Antibody Fv variants against a Fusarium cyanovirin-N domain-containing protein

The binder covered a surface of strands and loops on a cyanovirin-N domain-containing protein from Fusarium, rich in cysteines and aromatic side chains and dotted with acidic ones. All structures and outcomes here came from a model's predictions, and none was measured in an experiment.

Target: MRPLSLLMALLPLSGAVKFELIKGTCDTGFHPEVPGSWSYGLIKRVGDDGCSGCNLQMERSDGVWYGRSPCNPCDGGIIYEFVPNGSGRNIYRAGNRNQIIGHCEGRNGPNSVCNGWNYSCSGAIHYICSVDEC

Starting Fv: VH: QVQLVQSGAEVKKPGSSVKVSCKASGYTSFFSDIHWVRQAPGQGLEWIGVIDLFNGQAAYNQKFKGRATITADKSTSTAYMELSSLRSEDTAVYYCARGVISSTETAGGYDVWGQGTLVTVSS VL: QIQLTQSPSSLSASVGDRVTITCSASSSVSDIYWYQQKPGKAPKAWIYKTSTLASGVPSRFSGSGSGTDYTLTISSLQPEDFATYYCQQTDSTNVTFGGGTKVEIK

The two are predicted to dock like this:
């Protein structure tokens, strides 16, 4: 006498999209220009190349990270905010703190090496996230 | 899909300058190296230089140091190549191309090219 | 800077022929990249890192080599393969291309 299980079978579950949040450091190669090192962040889909994904900005003093969804080209799509909550992060659409649309949990992941014309970057997964909308 | 769209053809007099633009759209990666390559009529490919679109650092073929300036506007995802003190031998099609940054076997190749910009230097 | 010398500069061959294009570097490089260019068009990536075919490139194409000597091979030449092929190295601070090899069908 539980129609709820039948109702759940008739409603398709929206597949959550999974992201990896990557933090890393780049160093300039042997070019004589004064380099240095810089930090970067990426939001990438689970399973994509470790050098792919959109910029993750992590420099706000309030600890909120933000960046564009990698489900679209990085010049379009949703802008997410990743707001600290315990050891993880809640995900919101930028400008809309009234609805949580996903969550991140801490994860230590493998390093990726990414080489540009003048730099080498090494980054590691720090969070695995699930979002309801991409 | 990634596209690189270049500015239109130019006719210039010797001694002047030209600035060619290359707007990137549809890319799925933060890392983006934009290379500039030219091809004189009936000739091969010649590398001019490269810029990282987002950190603004550029490097140049030694042949063009002092005459070429490569810049970027990251707010519009556009790279620019300016060549000064033009000579007739600078007549060429100028291409921009994306260098692949990847952890896989495709890294370093130029996988997307702009349509080319013909620059003609004549009196 | 590393110079790349392609050989031959041009060739004519019949449909079905095996064609080999060489690219020789003035000093050792890690990999060579190959591009196909048809008249009036931008170059297309053809072979990445010596031997990896770009998406959509027919399996009759292959690349090989190491050190200073690299090749692009077409096992059975087809009419659509007429083009100019360029090799490229990215090991040095100056990227360089070979002079090109123009492939014509008899």
């Amino acid at each position: 006498m539980r129609p709820l299980s039948l109702l759940m079978a008739l409603l398709p579950l929206s597949g959550a999209v999974k992201f990896e949040l990557i933090k890393g450091t780049c160093d300039t190669g042997f070019h004589p220009e004064v380099p240095g090192s810089w930090s970067y962040g990426l939001i990438k889909r689970v399973g994509d190349d470790g050098c792919s994904g959109c910029n993750l900005q992590m420099e706000r003093s309030d600890g909120v990270w933000y960046g564009r969804s990698p489900c679209n080209p990085c010049d379009g799509g949703i802008i997410y905010e990743f707001v600290p909550n315990g050891s993880g992060r809640n995900i919101y659409r930028a400008g809309n703190r009234n609805q949580i649309i996903g969550h991140c949990e801490g994860r230590n992941g493998p390093n990726s090496v990414c080489n540009g014309w003048n730099y080498s970057c090494s980054g590691a997964i720090h969070y695995i996230c699930s979002v309801d909308e991409c | 899909q990634v596209q690189l769209v270049q500015s239109g053809a130019e006719v210039k007099k010797p001694g002047s300058s030209v600035k060619v633009s290359c707007k990137a759209s549809g890319y799925t990666s933060f890392f983006s190296d934009i290379h500039w390559v030219r091809q004189a009529p009936g000739q091969g490919l010649e590398w001019i230089g490269v810029i990282d679109l987002f950190n603004g650092q550029a490097a140049y073929n030694q042949k063009f140091k002092g005459r070429a300036t490569i810049t970027a506007d990251k707010s519009t995802s556009t790279a620019y190549m300016e060549l000064s003190s033009l000579r007739s031998e600078d007549t060429a099609v100028y291409y921009c191309a994306r260098g692949v940054i990847s952890s896989t076997e495709t890294a370093g190749g130029y996988d997307v090219w702009g349509q080319g910009t013909l620059v003609t230097v004549s009196s | 800077q590393i110079q790349l010398t392609q050989s031959p500069s041009s060739l004519s061959a019949s449909v079905g022929d095996r064609v080999t294009i060489t690219c020789s570097a003035s000093s050792s490089v890690s990999d060579i990249y190959w591009y196909q260019q048809k008249p009036g068009k931008a170059p297309k990536a053809w072979i990445y890192k010596t031997s990896t075919l770009a998406s959509g490139v027919p399996s009759r194409f292959s690349g090989s080599g190491s050190g200073t000597d690299y090749t692009l091979t077409i096992s059975s030449l087809q009419p659509e393969d007429f083009a100019t092929y360029y090799c490229q190295q990215t090991d040095s601070t100056n990227v360089t291309f070979g002079g090109g090899t123009k492939v014509e069908i008899k």

Numbering ran sequentially along each chain, without an antibody scheme. Each step was compared with the template, meaning the best design up to that point.

Step 1. Heavy-chain S29E replaced a serine that hydrogen-bonded to the backbone of target C51. The variant was predicted to bind worse. The glutamate only grazed target S52, G53 and C74, and heavy-chain D52 lost its hydrogen bond to target Y119. The longer, charged side chain probably could not replace a small hydroxyl next to the backbone.

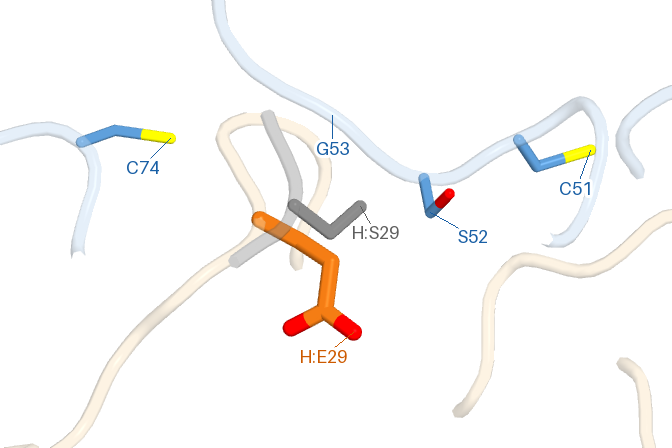
Heavy-chain S29E, with the old side chain gray, the new one orange, and target C51, S52, G53 and C74 blue. Only one of the repeated predictions is pictured each time, with dashes for its possible hydrogen bonds; the text follows the consensus of the predictions, so the two can differ.

Step 2. Heavy-chain Q57N and S103W came together. The glutamine had brushed target T28 and N118, while the serine hydrogen-bonded to target D49 through both backbone and side chain. The pair was predicted to weaken binding. The complex could not be placed reliably, so losing the hydroxyl for a bulky ring was only a possible cause.

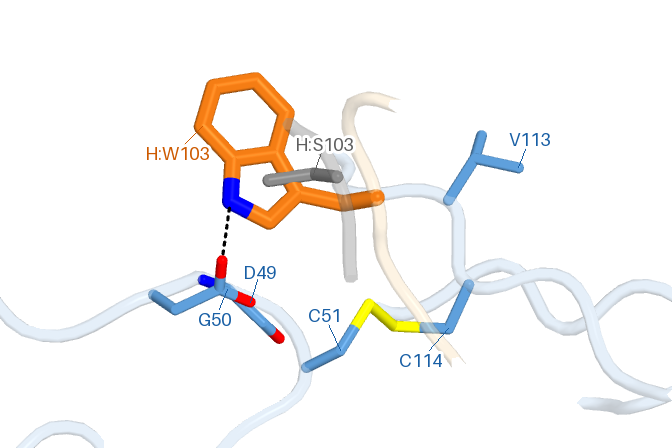
Heavy-chain S103W beside target D49, G50, C51, V113 and C114.

Step 3. Heavy-chain V50Y enlarged a residue that rested against target W117. By the model, this variant was far less likely to bind. No dependable pose emerged, leaving only the inference that this template accommodated the ring poorly.

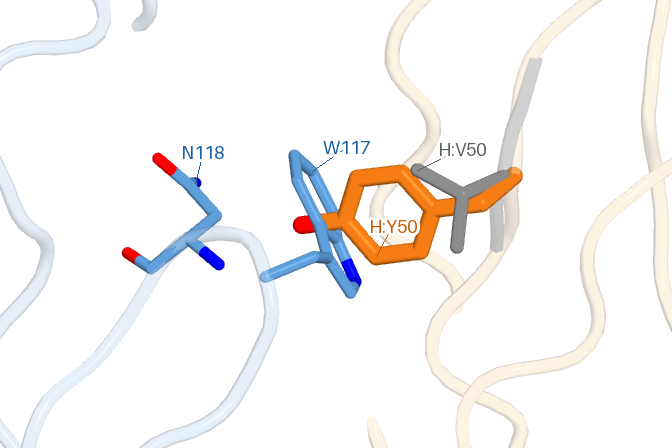
Heavy-chain V50Y, laid onto the template's pose, near target W117 and N118.

Step 4. Heavy-chain G26M and D52L replaced a glycine whose backbone hydrogen-bonded to target D75 and an aspartate that lay against target Y119 and hydrogen-bonded to it. The modelled interface improved, and this became the template. The methionine met target P73, and the leucine settled among target W38, W117 and Y119, whose rings plausibly preferred a nonpolar neighbour. Heavy-chain K65 also gained a salt bridge with target E33.

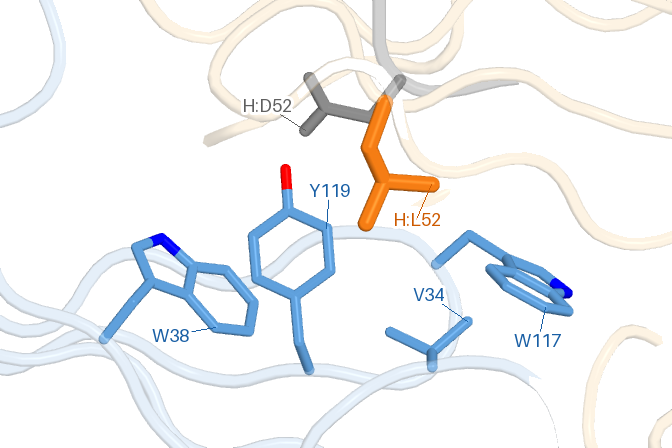
Heavy-chain D52L among target V34, W38, W117 and Y119.

Step 5. Heavy-chain Q57E altered a contact with target V34 and P35, and heavy-chain I101S one with target C114 and N115. Predicted binding was about the same, so the template stayed. The glutamate skimmed target T28, H31 and W38, while the serine touched target C51. Gains elsewhere, including a hydrogen bond from heavy-chain S103 to target D49, may have offset the lost packing.

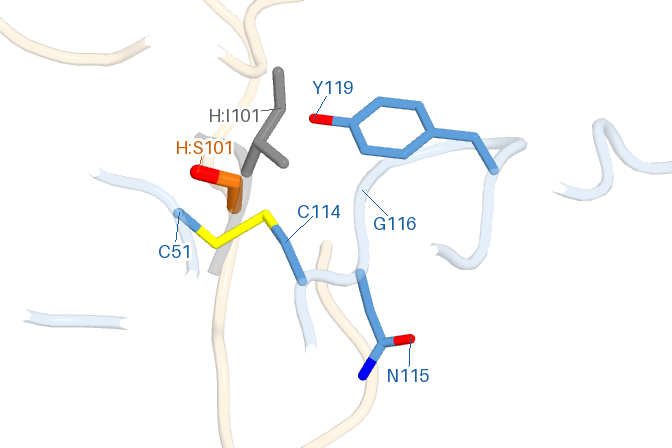
Heavy-chain I101S with target C51, C114, N115, G116 and Y119.

Step 6. Heavy-chain F31K was paired with light-chain S92I. The phenylalanine had nestled against target C26, Y40, C114 and C121, whereas the serine scarcely reached target W117. The modelled interface deteriorated. The lysine made only glancing contact with target Y40 and Y119, and the isoleucine remained peripheral. Exchanging a ring for a charge in a nonpolar patch was the likelier cause, though neither substitution was tested alone.

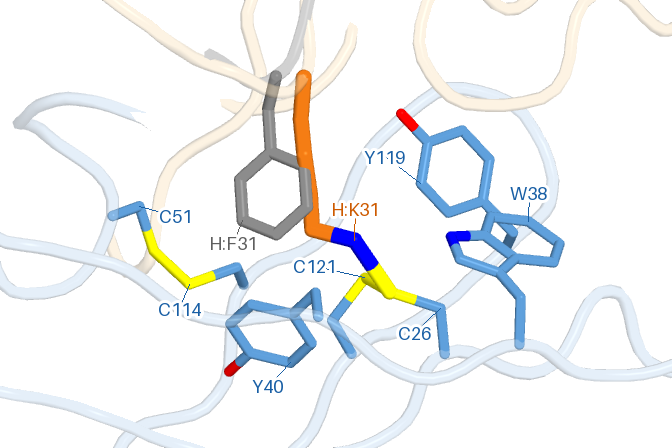
Heavy-chain F31K with target C26, Y40, C114, Y119 and C121.

Step 7. Heavy-chain F30D and V50I were combined. The phenylalanine had leaned on target C54 and N55, with a backbone hydrogen bond to target G53, and the valine touched target W117. Predicted binding changed little, and neither substitution was kept. The aspartate preserved those contacts, reached target C74 and hydrogen-bonded to the backbone of target N55, while the isoleucine stayed on target W117. The phenylalanine ring appeared dispensable.

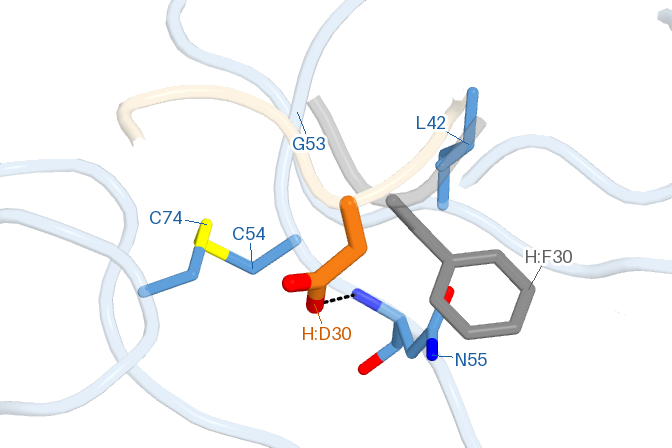
Heavy-chain F30D near target L42, G53, C54, N55 and C74.

Step 8. Heavy-chain M26G removed the side chain lying on target P73. The variant was predicted to bind about as well, and the template retained methionine. Glycine recovered the backbone hydrogen bond to target D75. Since only heavy-chain D52L now differed from the start, that substitution seemed to account for the gain in step 4.

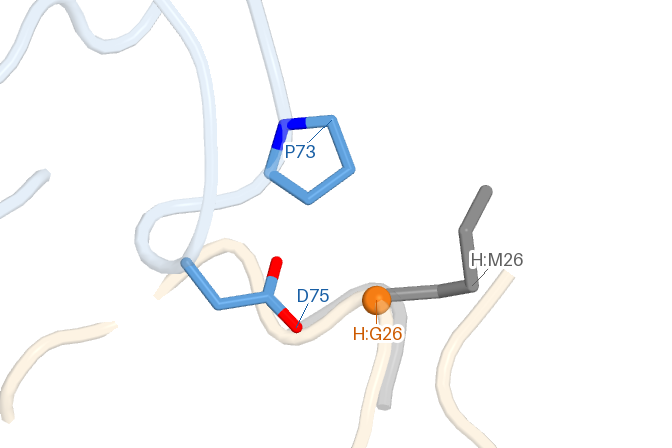
Heavy-chain M26G beside target P73 and D75.

Step 9. Heavy-chain F30Y added a hydroxyl to the residue contacting target G53, C54 and N55, and heavy-chain A59L enlarged one touching target W117. Together they were predicted to weaken binding. The leucine reached target H31, V34 and W117, but the tyrosine held only target N55. Both it and heavy-chain T28 lacked their former backbone bonds to target G53, suggesting that one or both substitutions had displaced the loop.

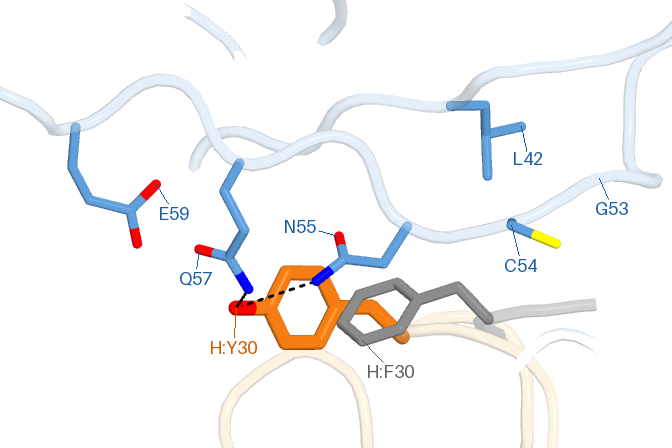
Heavy-chain F30Y with target L42, G53, C54 and N55.

Step 10. Heavy-chain F30N, alone, put an amide in place of the ring on target C54 and N55. The modelled interface held about level, leaving the template unchanged. The asparagine contacted target L42 and N55 and kept the backbone bond to target G53, which apparently mattered more than aromatic character.

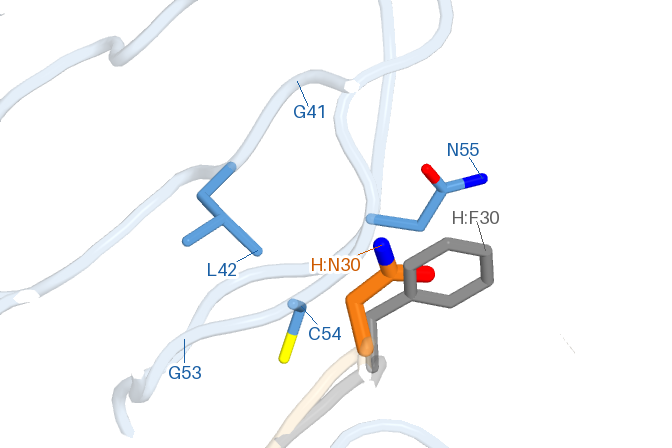
Heavy-chain F30N near target G41, L42, G53, C54 and N55.

Step 11. Heavy-chain V50M lengthened the side chain against target W117. It made little difference to predicted binding and was not carried forward. The methionine still touched that tryptophan, joined by light-chain T90 and V95, while heavy-chain A59 left it for target H31. Packing seemed to have been redistributed without net benefit.

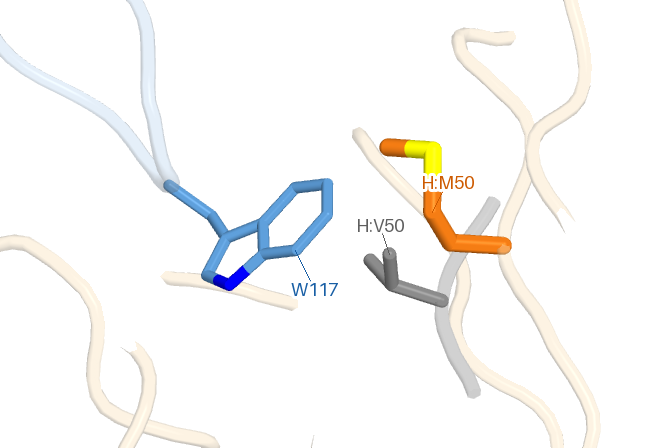
Heavy-chain V50M beside target W117.

Step 12. Heavy-chain D33K accompanied heavy-chain S103V. The aspartate had hydrogen-bonded to the target W117 backbone and to target Y119, against which it also packed, while the serine lightly touched target D49, C51 and V113. This variant was predicted to bind far worse. It yielded no trustworthy pose. Reversing the charge of a well-connected hydrogen-bond acceptor was the more plausible cause, although the valine could not be excluded.

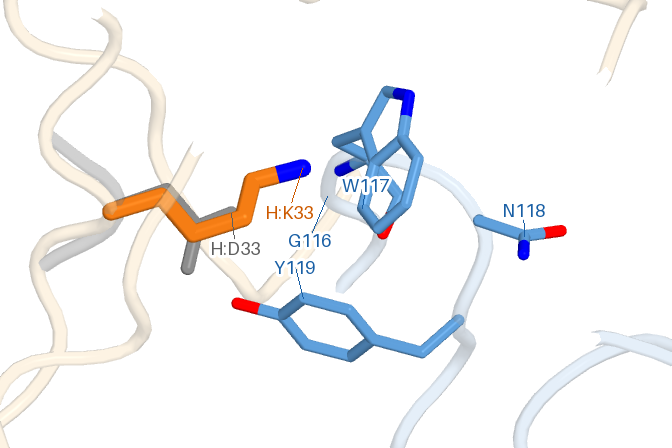
Heavy-chain D33K, laid onto the template's pose, with target G116, W117, N118 and Y119.

Step 13. Heavy-chain F30L changed the residue on target G53, C54 and N55, and heavy-chain V50Y the one on target W117. By the model, the variant was more likely to bind, and it became the template. The leucine kept the backbone bond and met target Y40, L42 and N55, the tyrosine lay against target W117, and heavy-chain F31 gained target L42 and C51. The contrast with step 3 suggested that tyrosine depended on its surroundings, perhaps the leucines now at heavy-chain 30 and 52. Neither substitution could be credited alone.

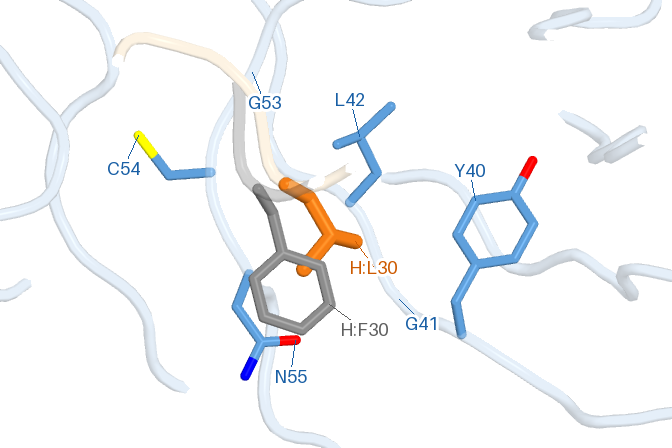
Heavy-chain F30L among target Y40, L42, G53, C54 and N55.

Step 14. Light-chain V95I added one carbon to a side chain already touching target W117. It was predicted to strengthen binding and was kept. The isoleucine held the same partner, and heavy-chain S103 gained contact with target G50. A snugger fit was plausible, but the contacts did not clearly explain the gain.

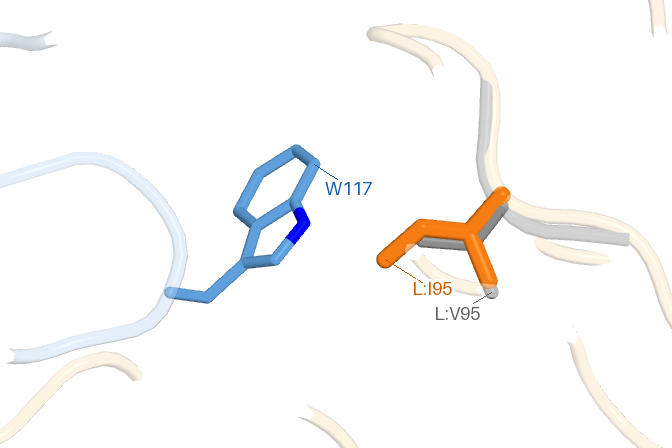
Light-chain V95I beside target W117.

The step 14 design was the best overall and was predicted to bind far better than the start. It carried heavy-chain G26M, F30L, V50Y and D52L, with light-chain V95I.

Final Fv: VH: QVQLVQSGAEVKKPGSSVKVSCKASMYTSLFSDIHWVRQAPGQGLEWIGYILLFNGQAAYNQKFKGRATITADKSTSTAYMELSSLRSEDTAVYYCARGVISSTETAGGYDVWGQGTLVTVSS VL: QIQLTQSPSSLSASVGDRVTITCSASSSVSDIYWYQQKPGKAPKAWIYKTSTLASGVPSRFSGSGSGTDYTLTISSLQPEDFATYYCQQTDSTNITFGGGTKVEIK

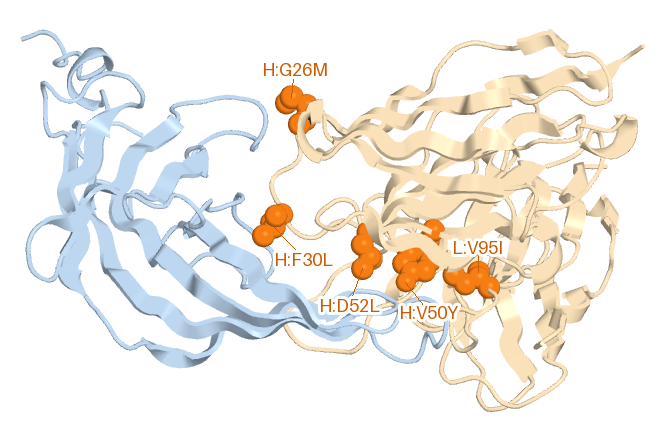
The whole final complex, with the target pale blue, the binder pale orange and side chains differing from the start as orange spheres.

The predictions favored nonpolar packing around the target's aromatic residues: leucine at heavy-chain 52 against target W38 and Y119, and isoleucine at light-chain 95 against target W117. Heavy-chain 50 accepted valine, isoleucine or methionine, while tyrosine was favored only in designs with leucines at heavy-chain 30 and 52. The preferred designs also kept heavy-chain F31 in the target's cysteine and tyrosine patch, heavy-chain D33 bonded to target Y119, and the small hydroxyl of heavy-chain S29 at the target C51 backbone.

Heavy-chain 26 was permissive, as was heavy-chain 30 wherever its backbone bond to target G53 survived. The model disfavored glutamate at heavy-chain 29. On the less certain evidence of paired substitutions, it also argued against lysine at heavy-chain 31 or 33, tryptophan at heavy-chain 103, and combining heavy-chain F30Y with A59L.